A binder for this site on a DUF6984 domain-containing protein from Hyphomicrobiales must deal with two kinds of chemistry at once. Aromatic and aliphatic side chains lie close to carboxylates and an arginine, so covering the nonpolar surface can also strip charged groups of their water. All structures and outcomes here are computed rather than measured, and the predicted effects on binding may be mistaken.

The target's sequence is MVDSREHWREIDPGERALLMHLLRDDFQGRAEILEQMNSVEVMRVSPEGSLKLRTSGPVAEVKDSDAPSPRENDKIPVEGFYDDKTDSKNSFLSVAKIVRLALHVTDGRLSELEIYKEDGSTIVTDPYEIDLSRVHFY

The starting binder, an 80-residue miniprotein, is MKEEILKIIDAFVDELDRLEKSGKYTDSSVKALTAQFLVYIREYDEELAEKLKEALKKVPREDKKGYAEAVREVFRKNYL

Backbone model:
Amino acid sequence: MVDSREHWREIDPGERALLMHLLRDDFQGRAEILEQMNSVEVMRVSPEGSLKLRTSGPVAEVKDSDAPSPRENDKIPVEGFYDDKTDSKNSFLSVAKIVRLALHVTDGRLSELEIYKEDGSTIVTDPYEIDLSRVHFY
Amino acid sequence: MKEEILKIIDAFVDELDRLEKSGKYTDSSVKALTAQFLVYIREYDEELAEKLKEALKKVPREDKKGYAEAVREVFRKNYL
């Protein structure tokens, strides 16, 4: 049963661990974003594990880490990735295997952890169960 | 090891070619591939990975030939 009403809940340990990993390196506004993590609530919004986020606490002034976000009043201060390998010994470099993790900040507040694969295929390695040492930054 | 690094470089250049030929050579895809490439190189030679990163910053991602040439030149200077 899919319920279209918003069901915000407390972040679970796996979700918190991944978000905290993405926030490990310094960026403009990081201190405020870390404070926001004390009040964060989440809602899973995709089969890939994307999270809508809402928080209270201080507003952060952030910048995009690379290209400007196409969304209004939104910044992407942190982008990470991991290789979604299926344990193929013959797998070399392939963009199709990369899971992207984009942390969105809208109007100065955490708003979404966007999770997607470049080719849109099913993610095999769960982003909330992966060994975080395998999650790299751009 | 020199041979393992060469295999990674060859795989990187081959994947750039494949993206171009398939019409999927975009700034996003090249950025992702480059990051993946540098992670693999870093496993063998962290200093080389940093030199590659700095050299590639100077080349527009849309310049596939320049990108591949920059990688091979940095490798040549450090291993050949």

The binder's first helix lies against the target's Phe92, Leu93, Ser94 and Val95. Its second helix crosses the target's strand residues Phe81 and Ile98 and reaches Asp66, Glu79, Asp83, Arg100, His136 and Tyr138. Each design mutates the running best, initially this starting binder.

With leucine 33 changed to tyrosine and valine 39 to arginine, predicted affinity is far lower than at the start. Both sit in the second helix, where Leu33 touches the target's Val95 and Val39 its His136. Larger, more polar groups may fit these places badly, but the design yields no reliable bound structure to show which is responsible.

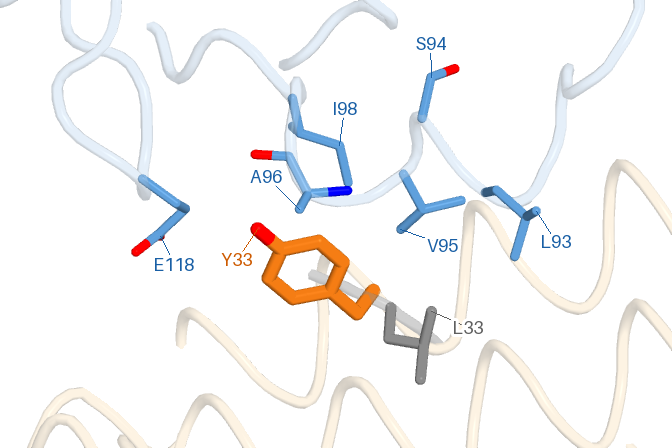
Leucine 33 to tyrosine near the target's Leu93, Ser94 and Val95, with the old side chain gray, the new one orange and target residues blue. In every panel, a dashed line is a polar contact in that particular model; the text counts only contacts that most of the models share.

Mutating glutamate 15 to phenylalanine and glutamine 36 to methionine leaves the modelled hold on the target looser. In the first helix, position 15 moves from the target's Ser94 to Leu93. In the second, Gln36 hydrogen-bonds to the target's Asp83 and Ser94 backbone; methionine gives up those bonds and the Leu93 contact, lying against Phe81, Asp83 and Ile98. The binder's Phe37 and Tyr40 also leave Leu93, so disturbed packing there may contribute.

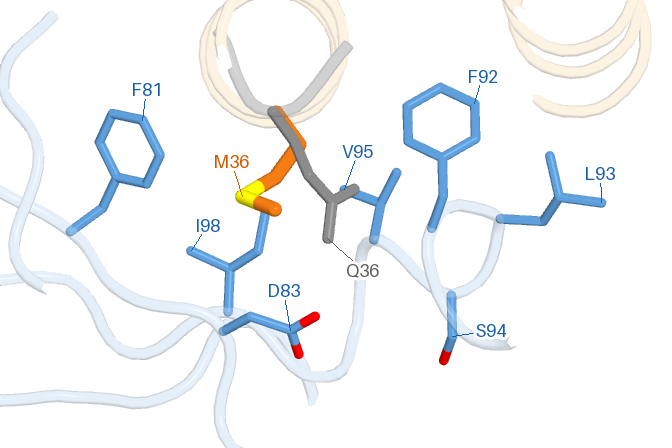
Glutamine 36 to methionine, with the target's Phe81, Asp83, Leu93 and Ile98.

Were the binder to take on alanine 35 to phenylalanine and glutamine 36 to asparagine, the expected result would be little change in binding. The ring meets the same target residues as alanine, Phe81 and Tyr138. The shorter amide keeps the hydrogen bond to Asp83 but no longer reaches Leu93 or Ser94. Gains and losses may cancel, and the starting binder stays.

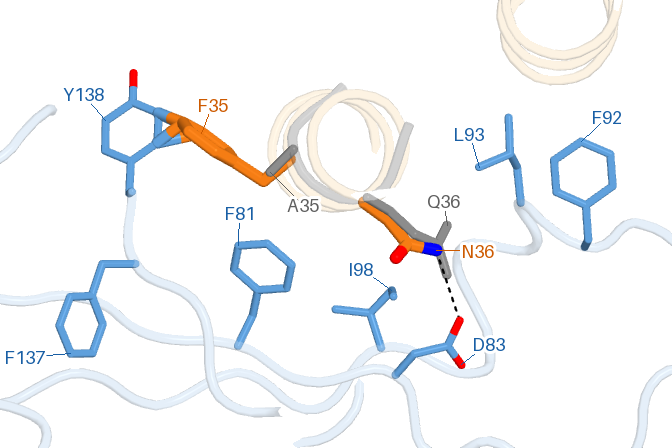
Glutamine 36 to asparagine and alanine 35 to phenylalanine, with the target's Phe81, Asp83 and Tyr138.

Consider alanine 32 to arginine with glutamine 36 to histidine, which is predicted to leave binding about the same. Where alanine only grazes the target, arginine forms salt bridges with Asp66 and Glu79, but also approaches the like-charged Arg100. Histidine trades the glutamine's hydrogen bonds for one to the target's Tyr138. The binder shifts and its Ser28 loses a hydrogen bond to Arg100, perhaps offsetting the new attractions.

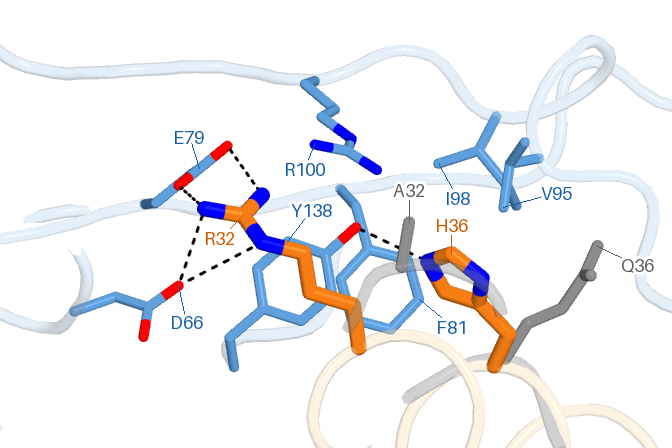
Glutamine 36 to histidine and alanine 32 to arginine, with the target's Asp66, Glu79, Arg100 and Tyr138.

For glutamine 36 to leucine with tyrosine 44 to lysine, the computed interface is likely far better than that of the running best. Leucine gives up the hydrogen bonds and rests against the target's Asp83, Leu93 and Ile98, a partly oily setting that plausibly suits its compact, branched shape. Elsewhere the binder's Glu15 gains a hydrogen bond to Ser94, and its Ser28 backbone one to Arg100. Position 44 has no lasting target contact either way, although an indirect contribution remains possible. Both mutations are carried forward.

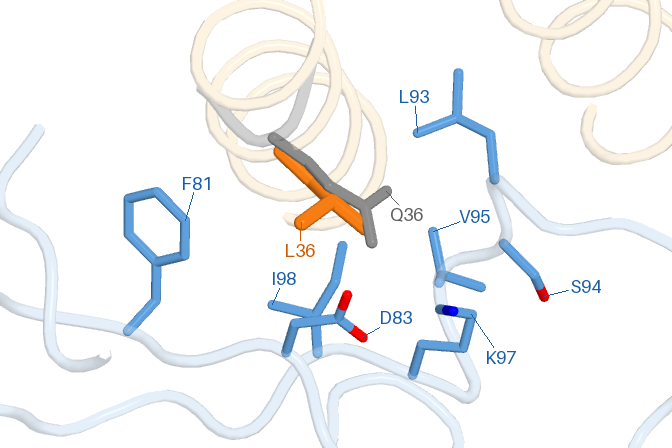
Glutamine 36 to leucine, with the target's Asp83, Leu93 and Ile98.

The design with lysine 7 to arginine and alanine 49 to methionine has a predicted affinity similar to that of the new running best. Position 7 merely brushes the target's Phe92 with either side chain, and position 49, in the third helix, stays clear of the target. Such peripheral changes seem to matter little, and neither is kept.

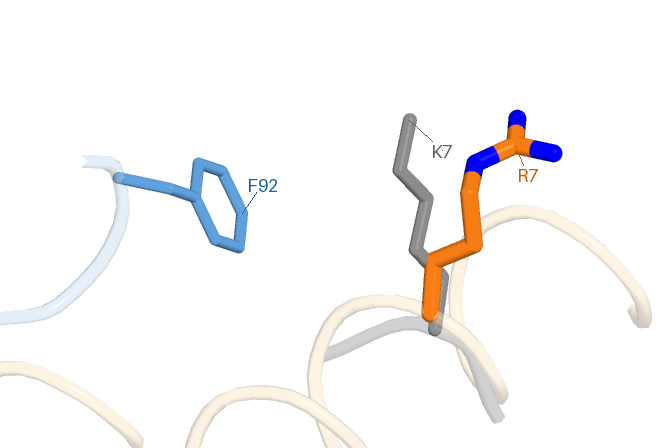
Lysine 7 to arginine beside the target's Phe92.

Serine 28 to threonine with alanine 35 to phenylalanine loosens the predicted grip. Near the start of the second helix, Ser28 hydrogen-bonds to the target's Arg100 and Glu118; threonine keeps only Glu118. Phe35 again finds no new partners. Since that ring appeared earlier in a neutral design, the lost bonding to Arg100 is the more tempting explanation, though the surroundings differ.

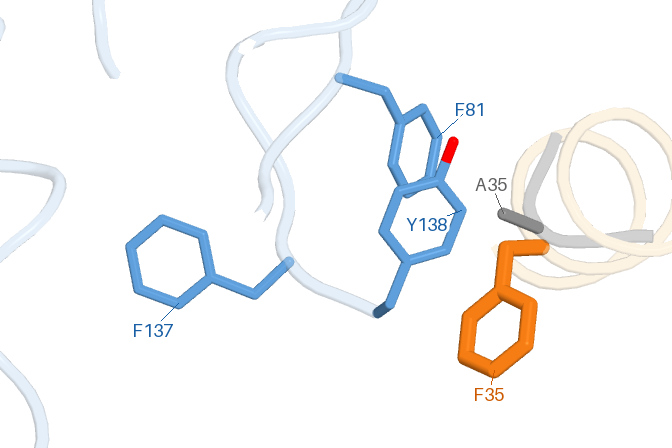
Alanine 35 to phenylalanine, with the target's Phe81 and Tyr138.

Should the binder adopt lysine 7 to arginine and lysine 31 to valine, a large loss of binding is expected. Lys31, in the second helix, forms salt bridges with the target's Asp66 and Glu79 while lying against Tyr138. Valine retains only the Tyr138 contact. Arg7 makes no lasting contact and was tolerated before, which points to the missing charge at 31.

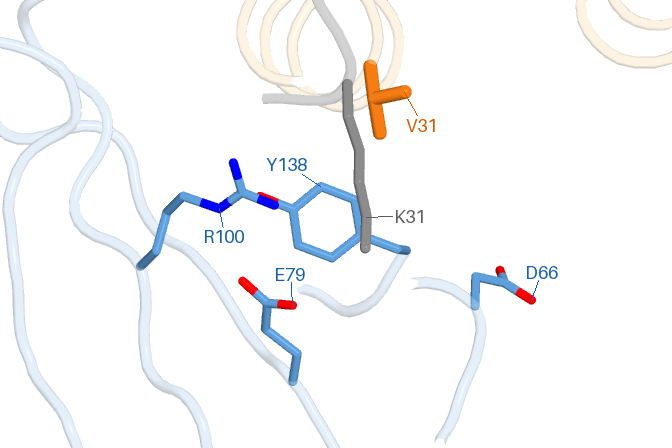
Lysine 31 to valine, with the target's Asp66, Glu79 and Tyr138.

Take lysine 31 to serine with leucine 36 to phenylalanine, a pair predicted to hurt binding greatly. Serine hydrogen-bonds to the target's Asp66 but cannot supply salt bridges. Phe36 adds the target's Phe81 to the leucine's partners, while the binder's Phe12 leaves Leu93. Lost charge pairing probably matters again, and the ring may add crowding.

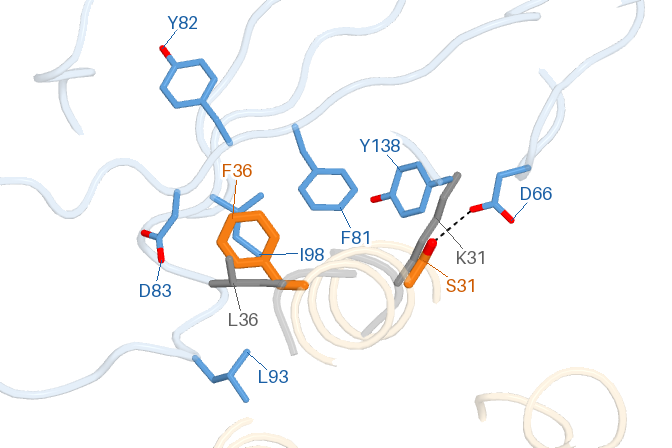
Leucine 36 to phenylalanine and lysine 31 to serine, with the target's Asp66, Phe81 and Leu93.

With alanine 11 to isoleucine and serine 28 to tryptophan, the modelled interface is likely far worse. Tryptophan lies against the target's Val95, Arg100 and Glu118 without the serine's hydrogen bonds. In the first helix, Ile11 keeps the target's Leu93 but loses Phe92, and the binder's Glu15 and Leu19 also lose contact. The added bulk may push that helix away.

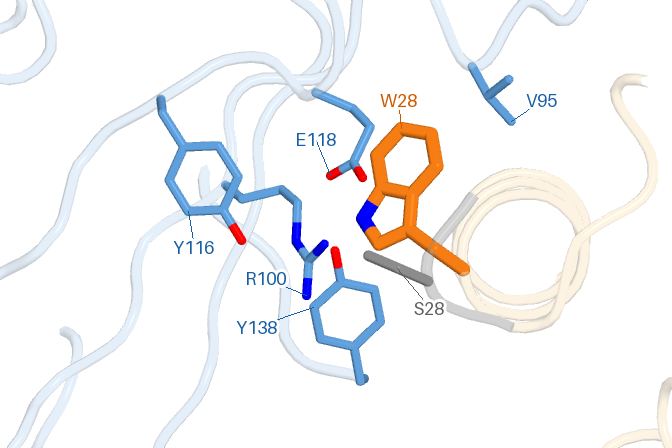
Serine 28 to tryptophan, with the target's Val95, Arg100 and Glu118.

For lysine 53 to arginine with arginine 61 to leucine, predicted affinity is lower. Lys53 in the third helix and Arg61 in a loop only skim the target's Tyr138 and Asp66, respectively, and neither replacement stays in contact. The binder's Lys31 also loses its salt bridge to Glu79. Removing positive charge near the acidic patch may be the cost.

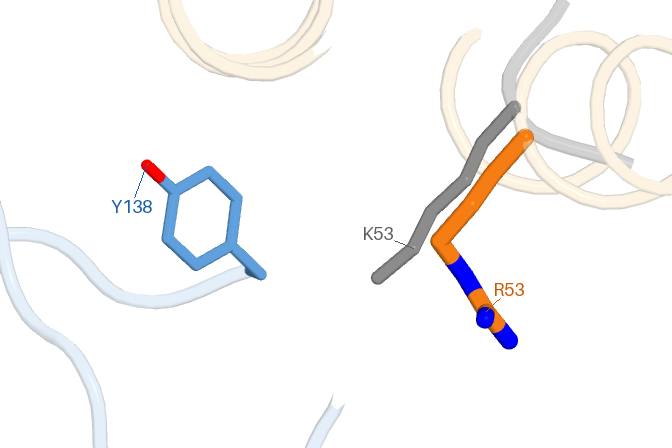
Lysine 53 to arginine near the target's Tyr138.

Threonine 26 to serine with valine 39 to leucine makes the computed hold tighter. Loop position 26 hardly reaches the target's Glu118 in either form, and Leu39 meets the same Phe81 and His136 as valine. Leucine may fit those rings better, and it generally favors a helix more than valine does, but the contacts do not explain the gain or assign it to either mutation. This design becomes the running best.

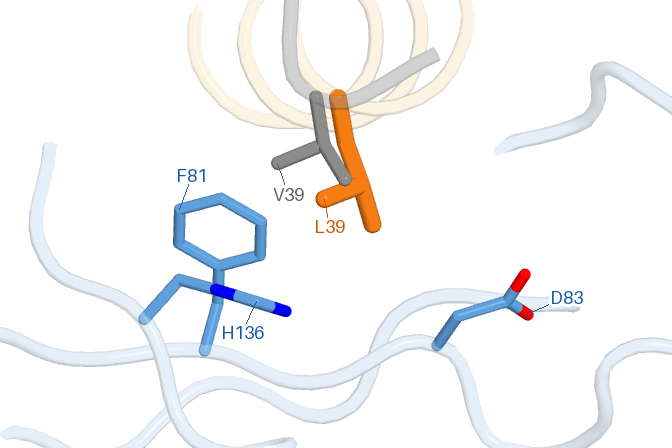
Valine 39 to leucine, with the target's Phe81 and His136.

Were leucine 39 changed to proline and glycine 66 to alanine, the predicted result would be a large loss of binding. No trustworthy complex emerges. Proline lacks the backbone NH that a helix uses for hydrogen bonding, and probably distorts the segment facing the target's Phe81 and His136. The binder's Gly66, in the fourth helix, lies away from the interface.

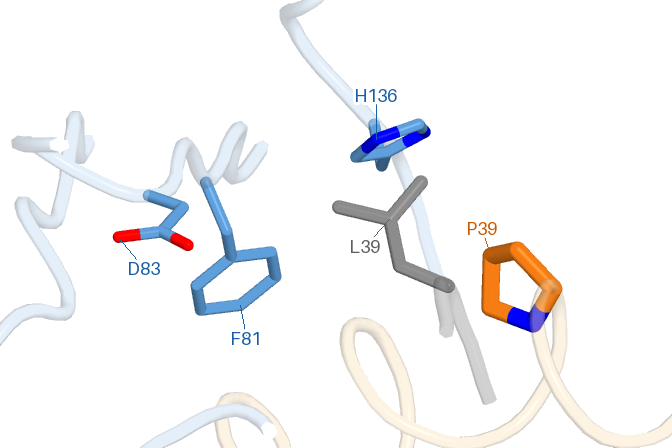
Leucine 39 to proline, with the target's Phe81 and His136.

Consider leucine 33 to tyrosine with arginine 61 to tyrosine, which is expected to weaken binding sharply. Tyr33 gains a hydrogen bond to the target's Val95 backbone but loses Leu93. Arg61 forms a salt bridge with the target's Asp66 in the running best, and tyrosine abandons it. The binder's Leu39 and Tyr40 also part from Phe81 and Leu93, respectively, suggesting a poorer seat for the helix.

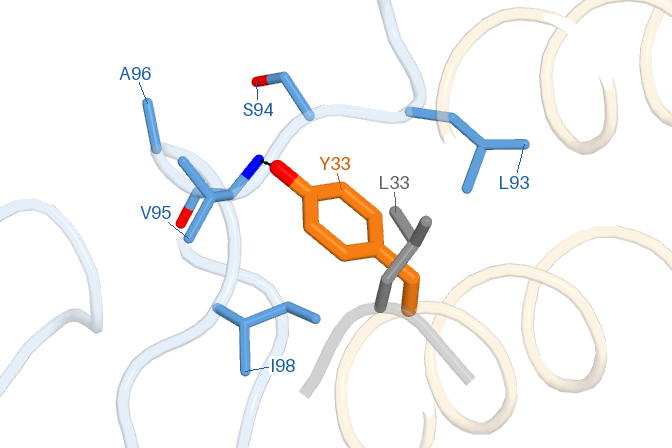
Leucine 33 to tyrosine, with the target's Leu93, Ser94 and Val95.

For lysine 31 to arginine with leucine 33 to phenylalanine, the predicted interface is likely far worse than that of the running best. Arginine keeps the salt bridge to the target's Asp66 but loses Glu79 and Tyr138, so charge alone does not reproduce the lysine's fit. Phe33 adds the target's Ile98 to the leucine's partners, yet the binder's Ser29 leaves Glu118. Either larger side chain could be at fault.

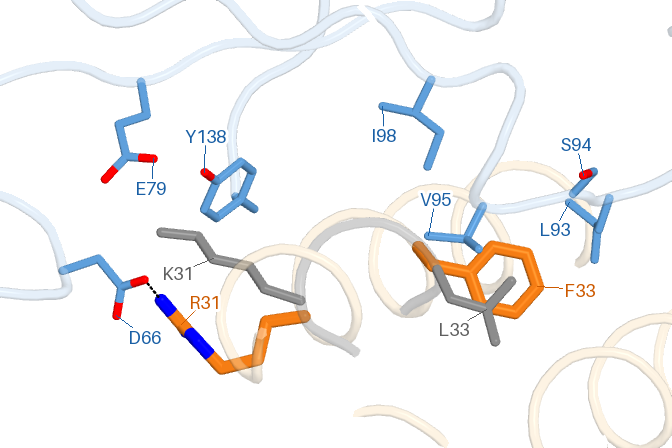
Lysine 31 to arginine and leucine 33 to phenylalanine, with the target's Asp66, Glu79, Val95 and Ile98.

The design that returns leucine 36 to glutamine and leucine 39 to valine has far lower predicted affinity. Glutamine recovers its hydrogen bonds to the target's Asp83 and Ser94 backbone, and valine still meets Phe81 and His136, but the binder's Ser29, Leu33 and Tyr40 lose packing contacts. Because Ser26 and Lys44 remain, the result supports the leucines as a pair. The glutamine's bonds may fail to repay the cost of removing it from water.

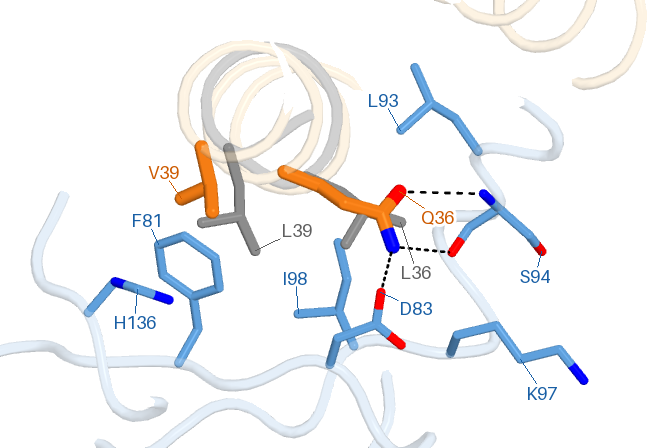
Leucine 36 to glutamine and leucine 39 to valine, with the target's Phe81, Asp83, Ser94 and His136.

Glutamate 15 to aspartate with phenylalanine 37 to arginine leaves the predicted hold much looser, with no dependable bound arrangement. Glu15 ordinarily touches the target's Ser94, and Phe37 its Leu93. Putting a charge against that leucine is a plausible cause, although the shorter acid may also contribute.

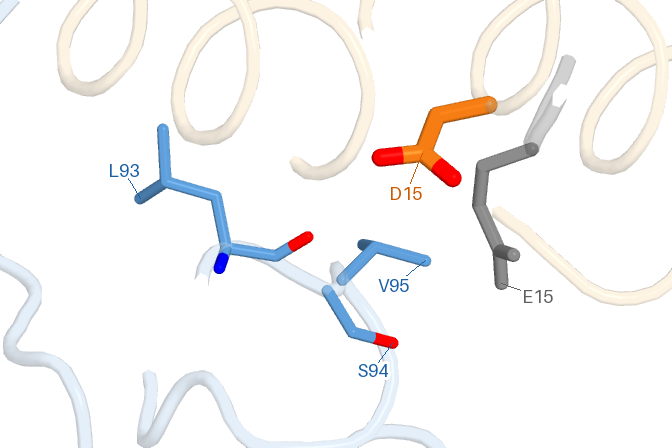
Glutamate 15 to aspartate, with the target's Leu93, Ser94 and Val95.

If the binder took on leucine 39 to methionine and arginine 61 to proline, a large loss of binding would be expected. Methionine keeps the target's His136 but loses Phe81. Proline removes the salt bridge to the target's Asp66 and may constrain the loop. The binder's Phe12, Leu33 and Tyr40 shed contacts too, so the disturbance appears widespread.

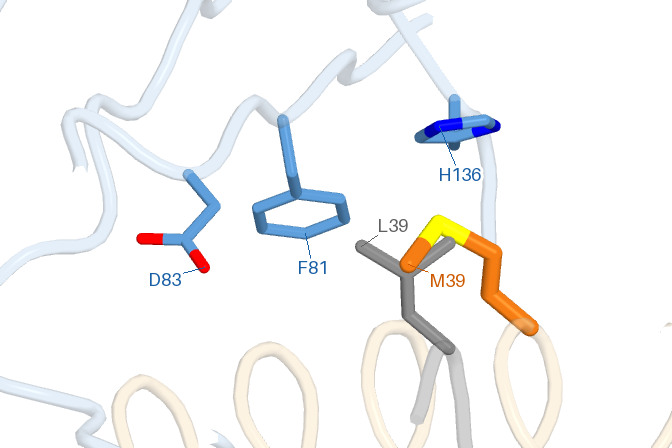
Leucine 39 to methionine, with the target's Phe81 and His136.

The best design overall carries threonine 26 to serine, glutamine 36 to leucine, valine 39 to leucine and tyrosine 44 to lysine. It is predicted to bind far better than the start, with a confidently modelled interface.

Its sequence is MKEEILKIIDAFVDELDRLEKSGKYSDSSVKALTALFLLYIREKDEELAEKLKEALKKVPREDKKGYAEAVREVFRKNYL

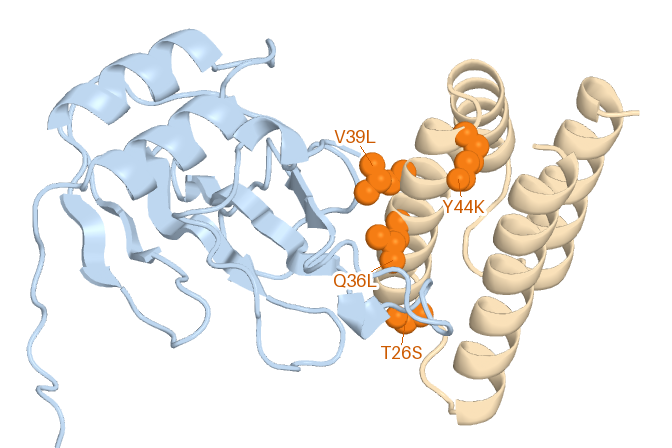
The final complex, with the target pale blue, the binder pale orange and side chains that differ from the start as orange spheres.

The predictions favor a binder that covers the target's protruding Phe92 and Leu93 with nonpolar groups, here Ile8, Ala11, Phe12, Leu33, Phe37 and Tyr40, the last also hydrogen-bonding to the target's Asp83. They favor leucines along the second helix: at 33 against the target's Leu93 to Val95, at 36 beside Asp83, Leu93 and Lys97, and at 39 against Phe81 and His136. Alanine suffices at binder positions 32 and 35.

At the charged end, they favor a small hydrogen-bonding serine at binder position 28 for the target's Arg100 and Glu118, lysine at 31 to span Asp66 and Glu79, and arginine at 61 near Asp66. The changes to avoid are aromatic rings at 28 and 33, arginine at 37 or 39, proline in the contact helix, and replacement of Lys31 or Arg61. Because the mutations come in pairs, these preferences are inferences, firmest where several designs agree.